# A nanobody against a bacterial DUF2945 domain-containing protein

The binder covers a surface of the target, a bacterial DUF2945 domain-containing protein, built mostly from β-strands and their adjoining loops. Arginines and lysines give this surface positive charge, while a phenylalanine and several valines offer nonpolar contact. Everything said here about binding, structures and outcomes alike, comes from computational prediction and not from measurement.

Target sequence: MPQEFRRGDRVEWNFRGRRVVGKVRKRLTARTEVAGQVVAASKDDPRYLVRSEKTGKETVRRPSGLTKLS

Starting nanobody sequence: QVQLQESGGGLVQAGGSLRLSCAASGSISSNYDVGWYRQAPGKQRELVAVIDGGDTNYADSVKGRFTISRDNAKNTVYLQMDSLRPEDTAVYYCNAINSALPSMQYWGQGTQVTVSS

Backbone model:
């Protein structure tokens, strides 16, 4: 089953070989504009807005690129 | 909206140094994560060094020898390569990725570095 995440989940992802830890801010299930580009999210193909704990920067990730931390 | 041009490659003797430049036509501000990759003949492209704001990270094979830096006034990222070895021979590529949307990225055309023994 595809993994689902909830707002506030602590997660990690890999960016250019760097481990980044952060929290899920929002589940995107509809078309959304990010950085001037349309992200074609849907209920069947959701994206997640995550925020880095270290830098506070937000980024959009696919669920397959996230790992929930306990 | 960002175009990248690498320069500074060439032929150098083992133990020598080169400084690569990656000049951008748009802003490569703290919103972009900038990195250097390399690809040797018959091998896959590998990450060499990354700079995002003030944070840097290096491949283990180049730590202590290569230094990535940014000059925001010149809109340029540098890769200082010291103590070069024949194994560093490759085409070096500059890459910029928008941190907010990583699918939004740009590549340069590459510059050849050849290290003779």
């Amino acid at each position: 089953m595809p993994q689902e995440f909830r707002r506030g989940d602590r997660v990690e992802w890999n960016f250019r070989g760097r481990r980044v830890v952060g929290k899920v801010r929002k589940r995107l299930t509809a078309r959304t504009e990010v950085a001037g580009q349309v992200v074609a999210a849907s209920k069947d193909d959701p994206r997640y807005l995550v925020r880095s704990e270290k830098t506070g920067k937000e980024t959009v990730r696919r669920p397959s690129g996230l790992t929930k931390l306990s | 909206q960002v175009q990248l041009q690498e320069s500074g490659g060439g032929l150098v003797q083992a133990g020598g140094s080169l400084r690569l430049s990656c000049a951008a036509s748009g802003s490569i501000s703290s919103n972009y994560d900038v990195g250097w990759y390399r690809q040797a003949p018959g091998k896959q492209r590998e990450l060499v060094a990354v700079i995002d704001g003030g944070d840097t990270n290096y491949a283990d094979s180049v730590k202590g020898r290569f230094t990535i830096s940014r000059d925001n006034a010149k809109n340029t990222v540098y890769l200082q390569m010291d103590s070069l070895r024949p194994e560093d021979t490759a085409v070096y590529y500059c890459n910029a990725i928008n941190s907010a949307l990583p699918s939004m990225q740009y590549w340069g055309q590459g510059t050849q570095v050849t290290v003779s023994s």

Residues are numbered sequentially along each chain, without an antibody numbering scheme. In the starting model, all three binding loops of the nanobody reach the target. CDR1 meets target Phe15 and Arg16, CDR2 meets Arg18, Lys54 and Lys57, and CDR3 spreads across Phe15, Arg16, Gln37, Val39, Thr59 and Val60. Each design makes one change to the running best, which at first is the starting nanobody.

## The CDR3 proline and the charged contacts

If the binder is given P102I, it is expected to bind the target worse. Pro102 in CDR3 only grazes target Thr59, Val60 and Arg61, and with isoleucine there is no reliable model of the complex. Proline restricts the backbone, so its value may lie in shaping the loop.

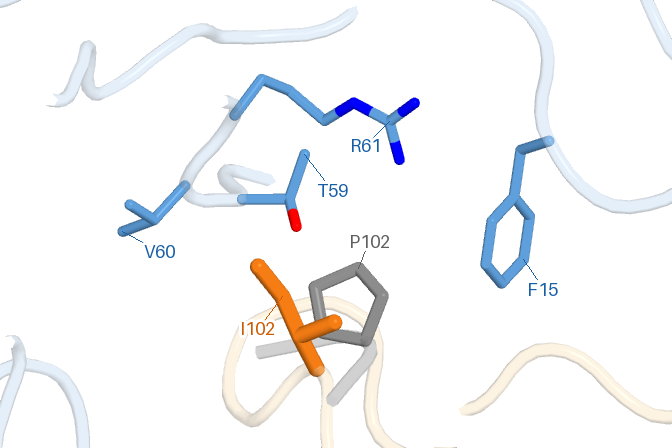
P102I beside target Phe15, Thr59, Val60 and Arg61, with the old side chain gray, the new one orange and target residues blue. Dashes in these pictures mark polar contacts in a single prediction; only those that persist from model to model count as bonds in the text.

Swap in P102Y and the binder is predicted to end up weaker. Tyrosine offers far more surface than the lightly touching proline, yet the binder finds no dependable position on the target. This again suggests that loop geometry matters more here than bulk.

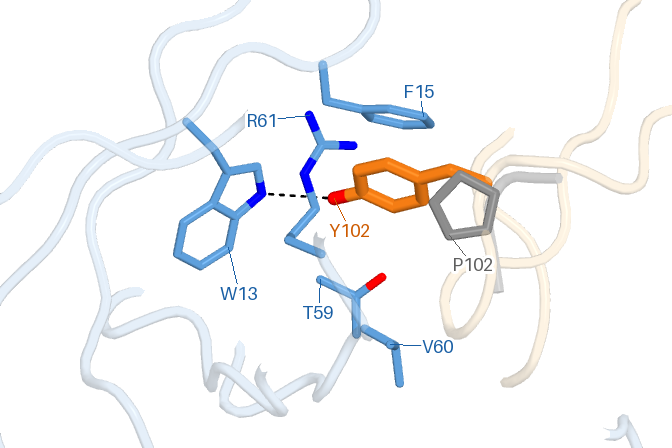
P102Y with target Trp13, Phe15, Thr59, Val60 and Arg61.

With D52E, the binder is expected to underperform the running best. Asp52 in CDR2 forms a salt bridge with target Lys57. Glutamate keeps the charge and adds a methylene group, but the binding arrangement becomes uncertain, so negative charge alone seems insufficient.

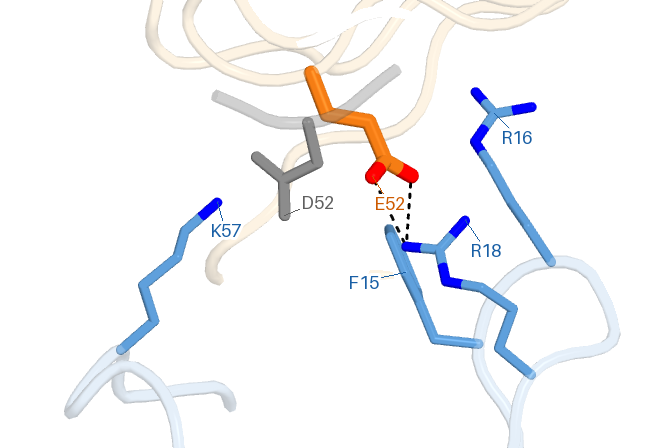
D52E near target Phe15, Arg16, Arg18 and Lys57.

Predicted binding after D33Y is worse than that of the running best. Asp33 in CDR1 lies against target Phe15 and Arg16, making a salt bridge and a backbone hydrogen bond with the arginine. The tyrosine design cannot be placed reliably, perhaps because a large ring crowds this spot.

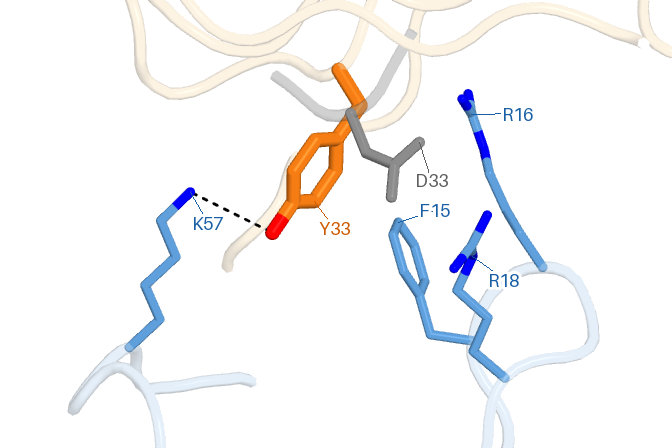
D33Y with target Phe15, Arg16, Arg18 and Lys57.

The next change is D52L, and the result is modelled as a looser binder than the running best. Leucine branches much as aspartate does, but it is bulkier and nonpolar and cannot pair with the charge of target Lys57. No trustworthy pose emerges to show which difference matters.

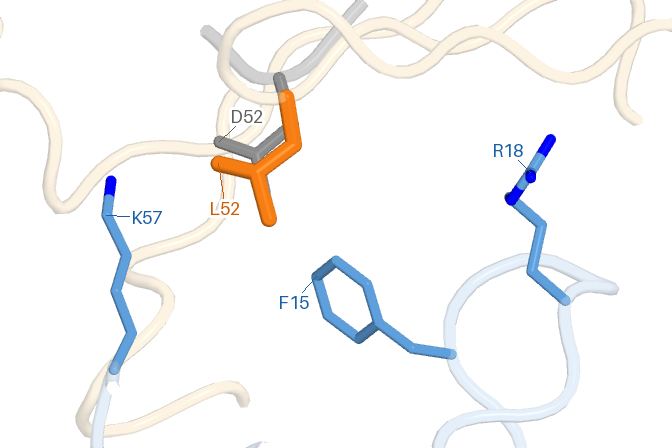
D52L near target Phe15, Arg18 and Lys57.

## CDR3 from target Arg16 to Val39

Given N98D, the binder is predicted to bind less well. Asn98 in CDR3 only brushes target Ala35, and aspartate adds a charge in nearly the same shape. The new complex is too uncertain to interpret, and the old contact does not explain the loss.

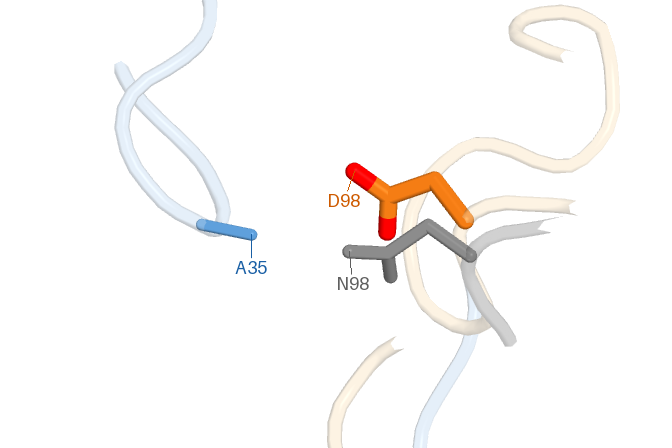
N98D beside target Ala35.

Swap in N95Y and the prediction is a weaker binder. Asn95, at the base of CDR3, hydrogen-bonds with target Arg16, partly through backbone atoms. With tyrosine the model settles on no clear pose, plausibly because the ring cannot reproduce the close fit of a compact amide.

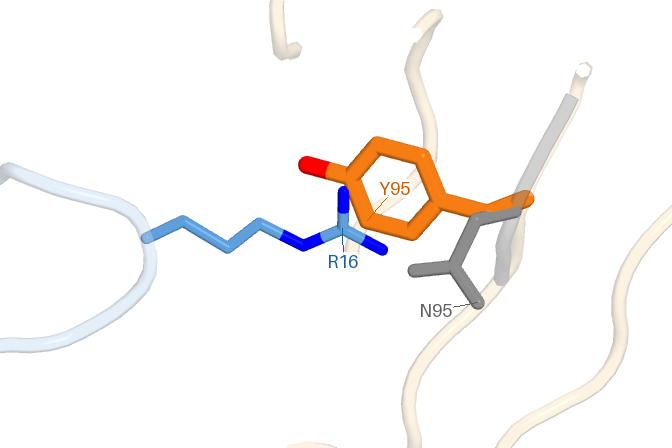
N95Y laid onto the earlier design's pose, with target Arg16.

The design carrying L101Y is computed to underperform the running best. Leu101 in CDR3 rests against target Gln37 and Val39, whereas the tyrosine design has no dependable placement. A moderate aliphatic side chain may fit this patch more easily than a large, flat ring.

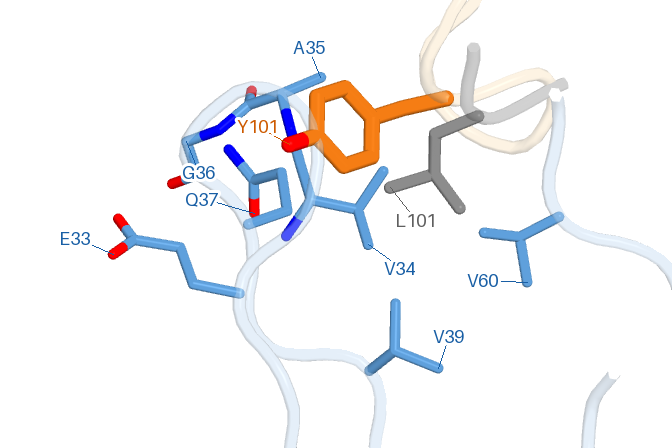
L101Y laid onto the earlier design's pose, with target residues including Val34, Gln37, Val39 and Val60.

## CDR2 and the basic side chains

Binding after D52K is expected to be worse than that of the running best. Lysine replaces the salt-bridge partner of target Lys57 with a like charge, and the pose becomes unreliable. Repulsion may contribute, but glutamate and leucine also lose, so the broader inference is that binder position 52 prefers the short, polar aspartate.

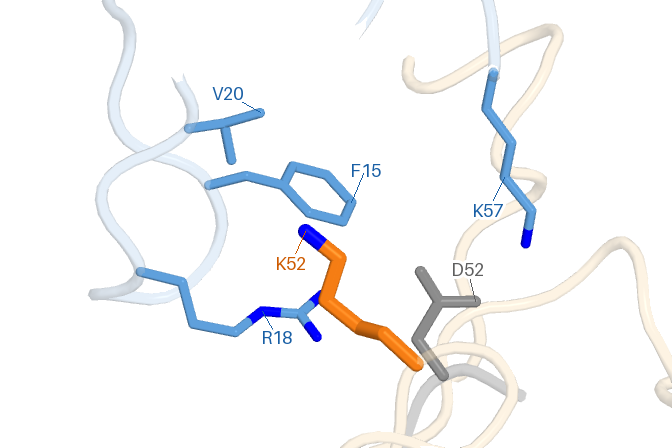
D52K laid onto the earlier design's pose, with target Phe15, Arg18, Val20 and Lys57.

Now the change is N57Q, and the result is a predicted tighter binder than the running best. Binder Asn57 in CDR2 leans on target Arg18. Glutamine keeps that contact and adds a hydrogen bond, probably because its amide reaches farther. Elsewhere, binder Pro102 settles against target Arg61. N57Q is carried forward.

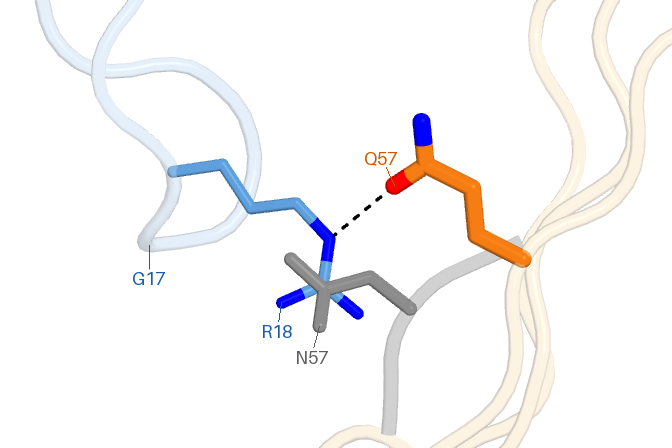
N57Q beside target Gly17 and Arg18.

## CDR3 along the target's strands

If the binder is also given S99I, it is expected to bind the target far better. Ser99 in CDR3 makes a backbone hydrogen bond with target Thr59. Isoleucine preserves it and also presses against target Lys57, although binder Pro102 eases away from target Arg61. Lysine has a long hydrocarbon stem beneath its charge, and covering that stem is a plausible source of the gain. The running best is now N57Q+S99I.

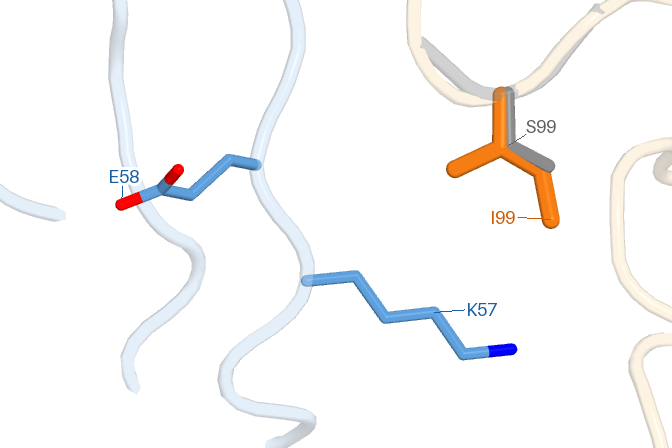
S99I with target Lys57 and Glu58.

Swap in P102I on this background and the binder is predicted to end up far weaker. Pro102 only skims target Phe15, Thr59, Val60 and Arg61, yet replacing it again leaves no credible pose. The gains elsewhere do not appear to make the proline dispensable.

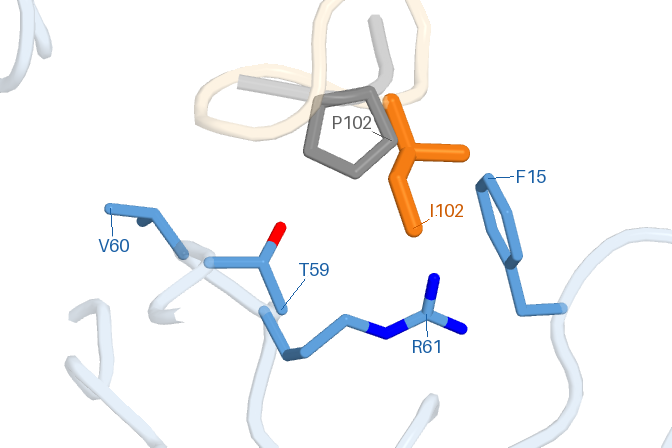
P102I among target Phe15, Thr59, Val60 and Arg61.

With L101F, the binder is expected to fall far short of the running best. Phenylalanine retains leucine's contacts with target Gln37 and Val39 and extends to target Val34 and Val60, while binder Ala100 gains a backbone hydrogen bond with target Thr59. These contacts do not explain the loss, though the earlier tyrosine result also suggests a poor fit for rings.

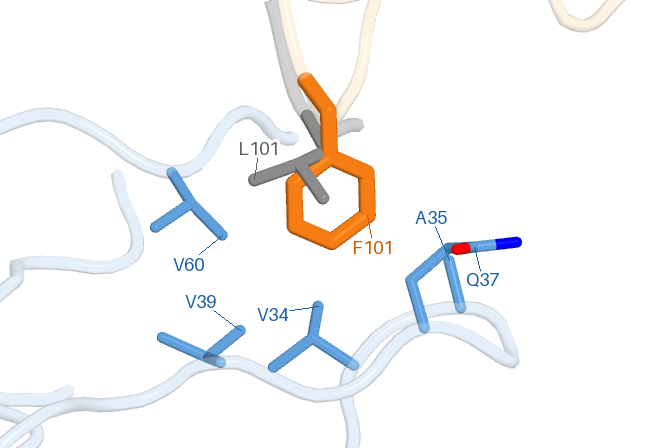
L101F with target Val34, Ala35, Gln37, Val39 and Val60.

Computed binding after I99L is far worse than that of the running best. Leucine keeps the backbone hydrogen bond with target Thr59 but loses the packing against target Lys57, and binder Pro102 returns to target Arg61. Leucine and isoleucine differ only in where they branch. Since serine also lacks the Lys57 contact, the advantage of isoleucine seems to depend on its shape as well as its nonpolar character.

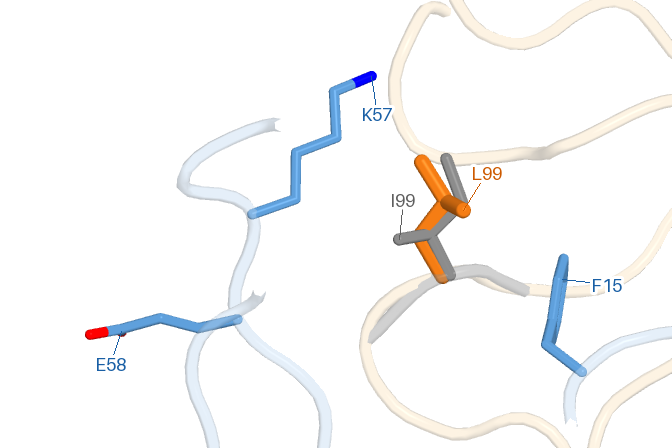
I99L near target Phe15, Lys57 and Glu58.

## CDR1 at target Arg16, and the CDR3 loop

The next change is V34A, and the result is modelled as a far looser binder. Binder Val34 in CDR1 has only marginal contact with target Arg16, as does the alanine, and binder Ala100 gains a backbone hydrogen bond with target Thr59. The interface offers no explanation. Valine may instead support CDR1 from within the nanobody's own fold.

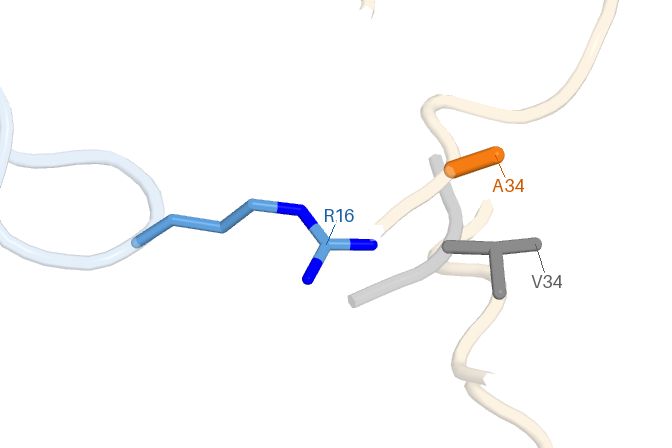
The binder's V34A change beside target Arg16.

Given P102S, the binder is expected to bind far worse. Proline's glancing contacts with target Phe15, Thr59, Val60 and Arg61 give way to an uncertain pose. A small polar residue now fails where a branched and an aromatic one did, which points to proline's backbone constraint more than to simple crowding.

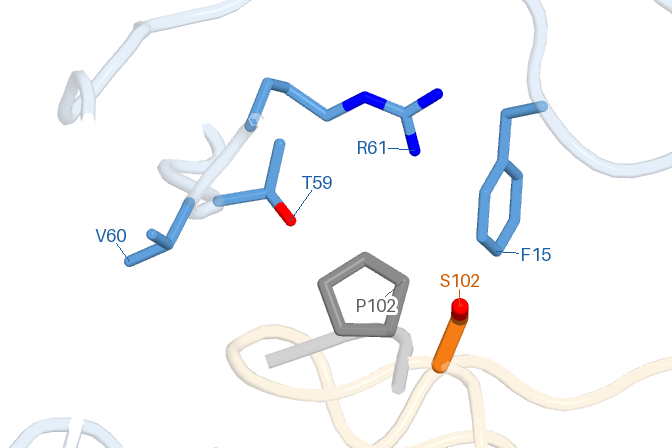
P102S with target Phe15, Thr59, Val60 and Arg61.

Swap in D33S and the binder is predicted to end up stronger. Serine keeps the contact with target Phe15 and the backbone hydrogen bond with target Arg16, but trades aspartate's salt bridge and packing against that arginine for a hydrogen bond. The salt bridge between binder Asp52 and target Lys57 also disappears. Taken with the tyrosine result, this suggests that a small polar group matters more than charge at binder position 33. D33S is carried forward.

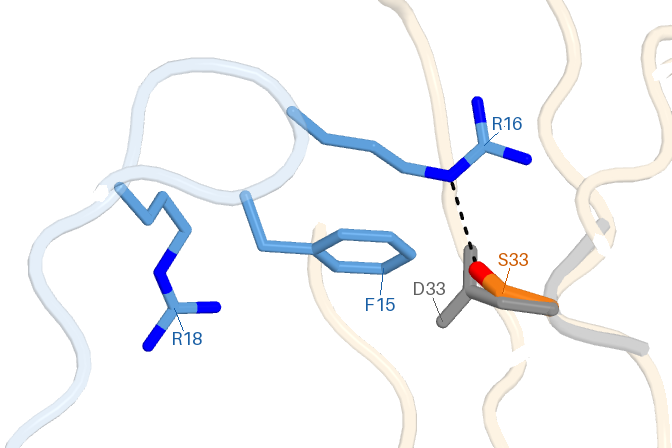
D33S near target Phe15, Arg16 and Arg18.

With L101F on this new background, the binder is expected to underperform the running best. The ring again adds target Val34 and Val60 to leucine's contacts with Gln37 and Val39. The reason for the loss is not evident from these contacts, but touching more of the target clearly does not ensure a better prediction. Leucine stays.

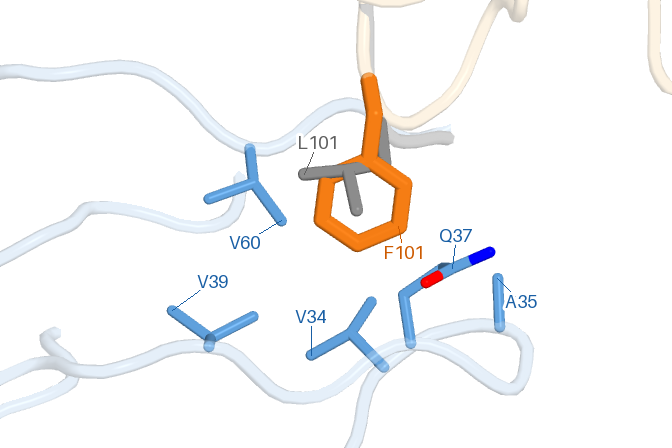
L101F beside target Val34, Ala35, Gln37, Val39 and Val60.

## The whole interface

The best design overall is D33S+N57Q+S99I. It is predicted to bind far better than the starting nanobody, and its interface is modelled with confidence.

Final sequence: QVQLQESGGGLVQAGGSLRLSCAASGSISSNYSVGWYRQAPGKQRELVAVIDGGDTQYADSVKGRFTISRDNAKNTVYLQMDSLRPEDTAVYYCNAINIALPSMQYWGQGTQVTVSS

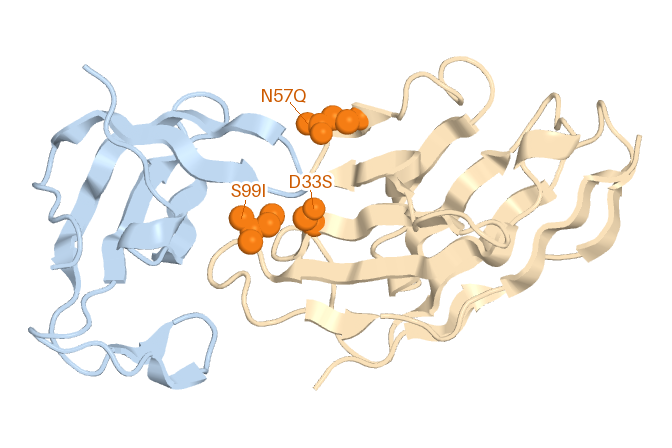
The whole final complex, with the target pale blue, the binder pale orange and the side chains changed by D33S+N57Q+S99I as orange spheres.

The predictions favor a binder that surrounds target Phe15 and Arg16 with compact polar groups and nonpolar packing. Binder Ser33, Asn95 and framework Tyr37 hydrogen-bond with the arginine, while Val50, Ile97 and framework Leu47 lie against it. Ser33 and Ile97 also cover the phenylalanine. Nearby, target Arg18 is better served by glutamine than by asparagine at binder position 57. Although this surface is rich in basic residues, the best model holds it without salt bridges.

Along the strands, the predictions favor aliphatic side chains of the appropriate shape. Binder Ile99 lies against target Lys57, and Leu101 against target Gln37 and Val39, with binder Met104 also meeting Gln37. Backbone hydrogen bonds tie binder Ile99 and Ala100 to target Thr59 and Val60.

The predictions also favor keeping binder Val34, Asp52, Asn98 and Pro102, however little direct contact they make in the best model. The changes to avoid are tyrosine at binder positions 33 and 95, aromatic rings at 101, leucine in place of isoleucine at 99, and loss of the proline at 102.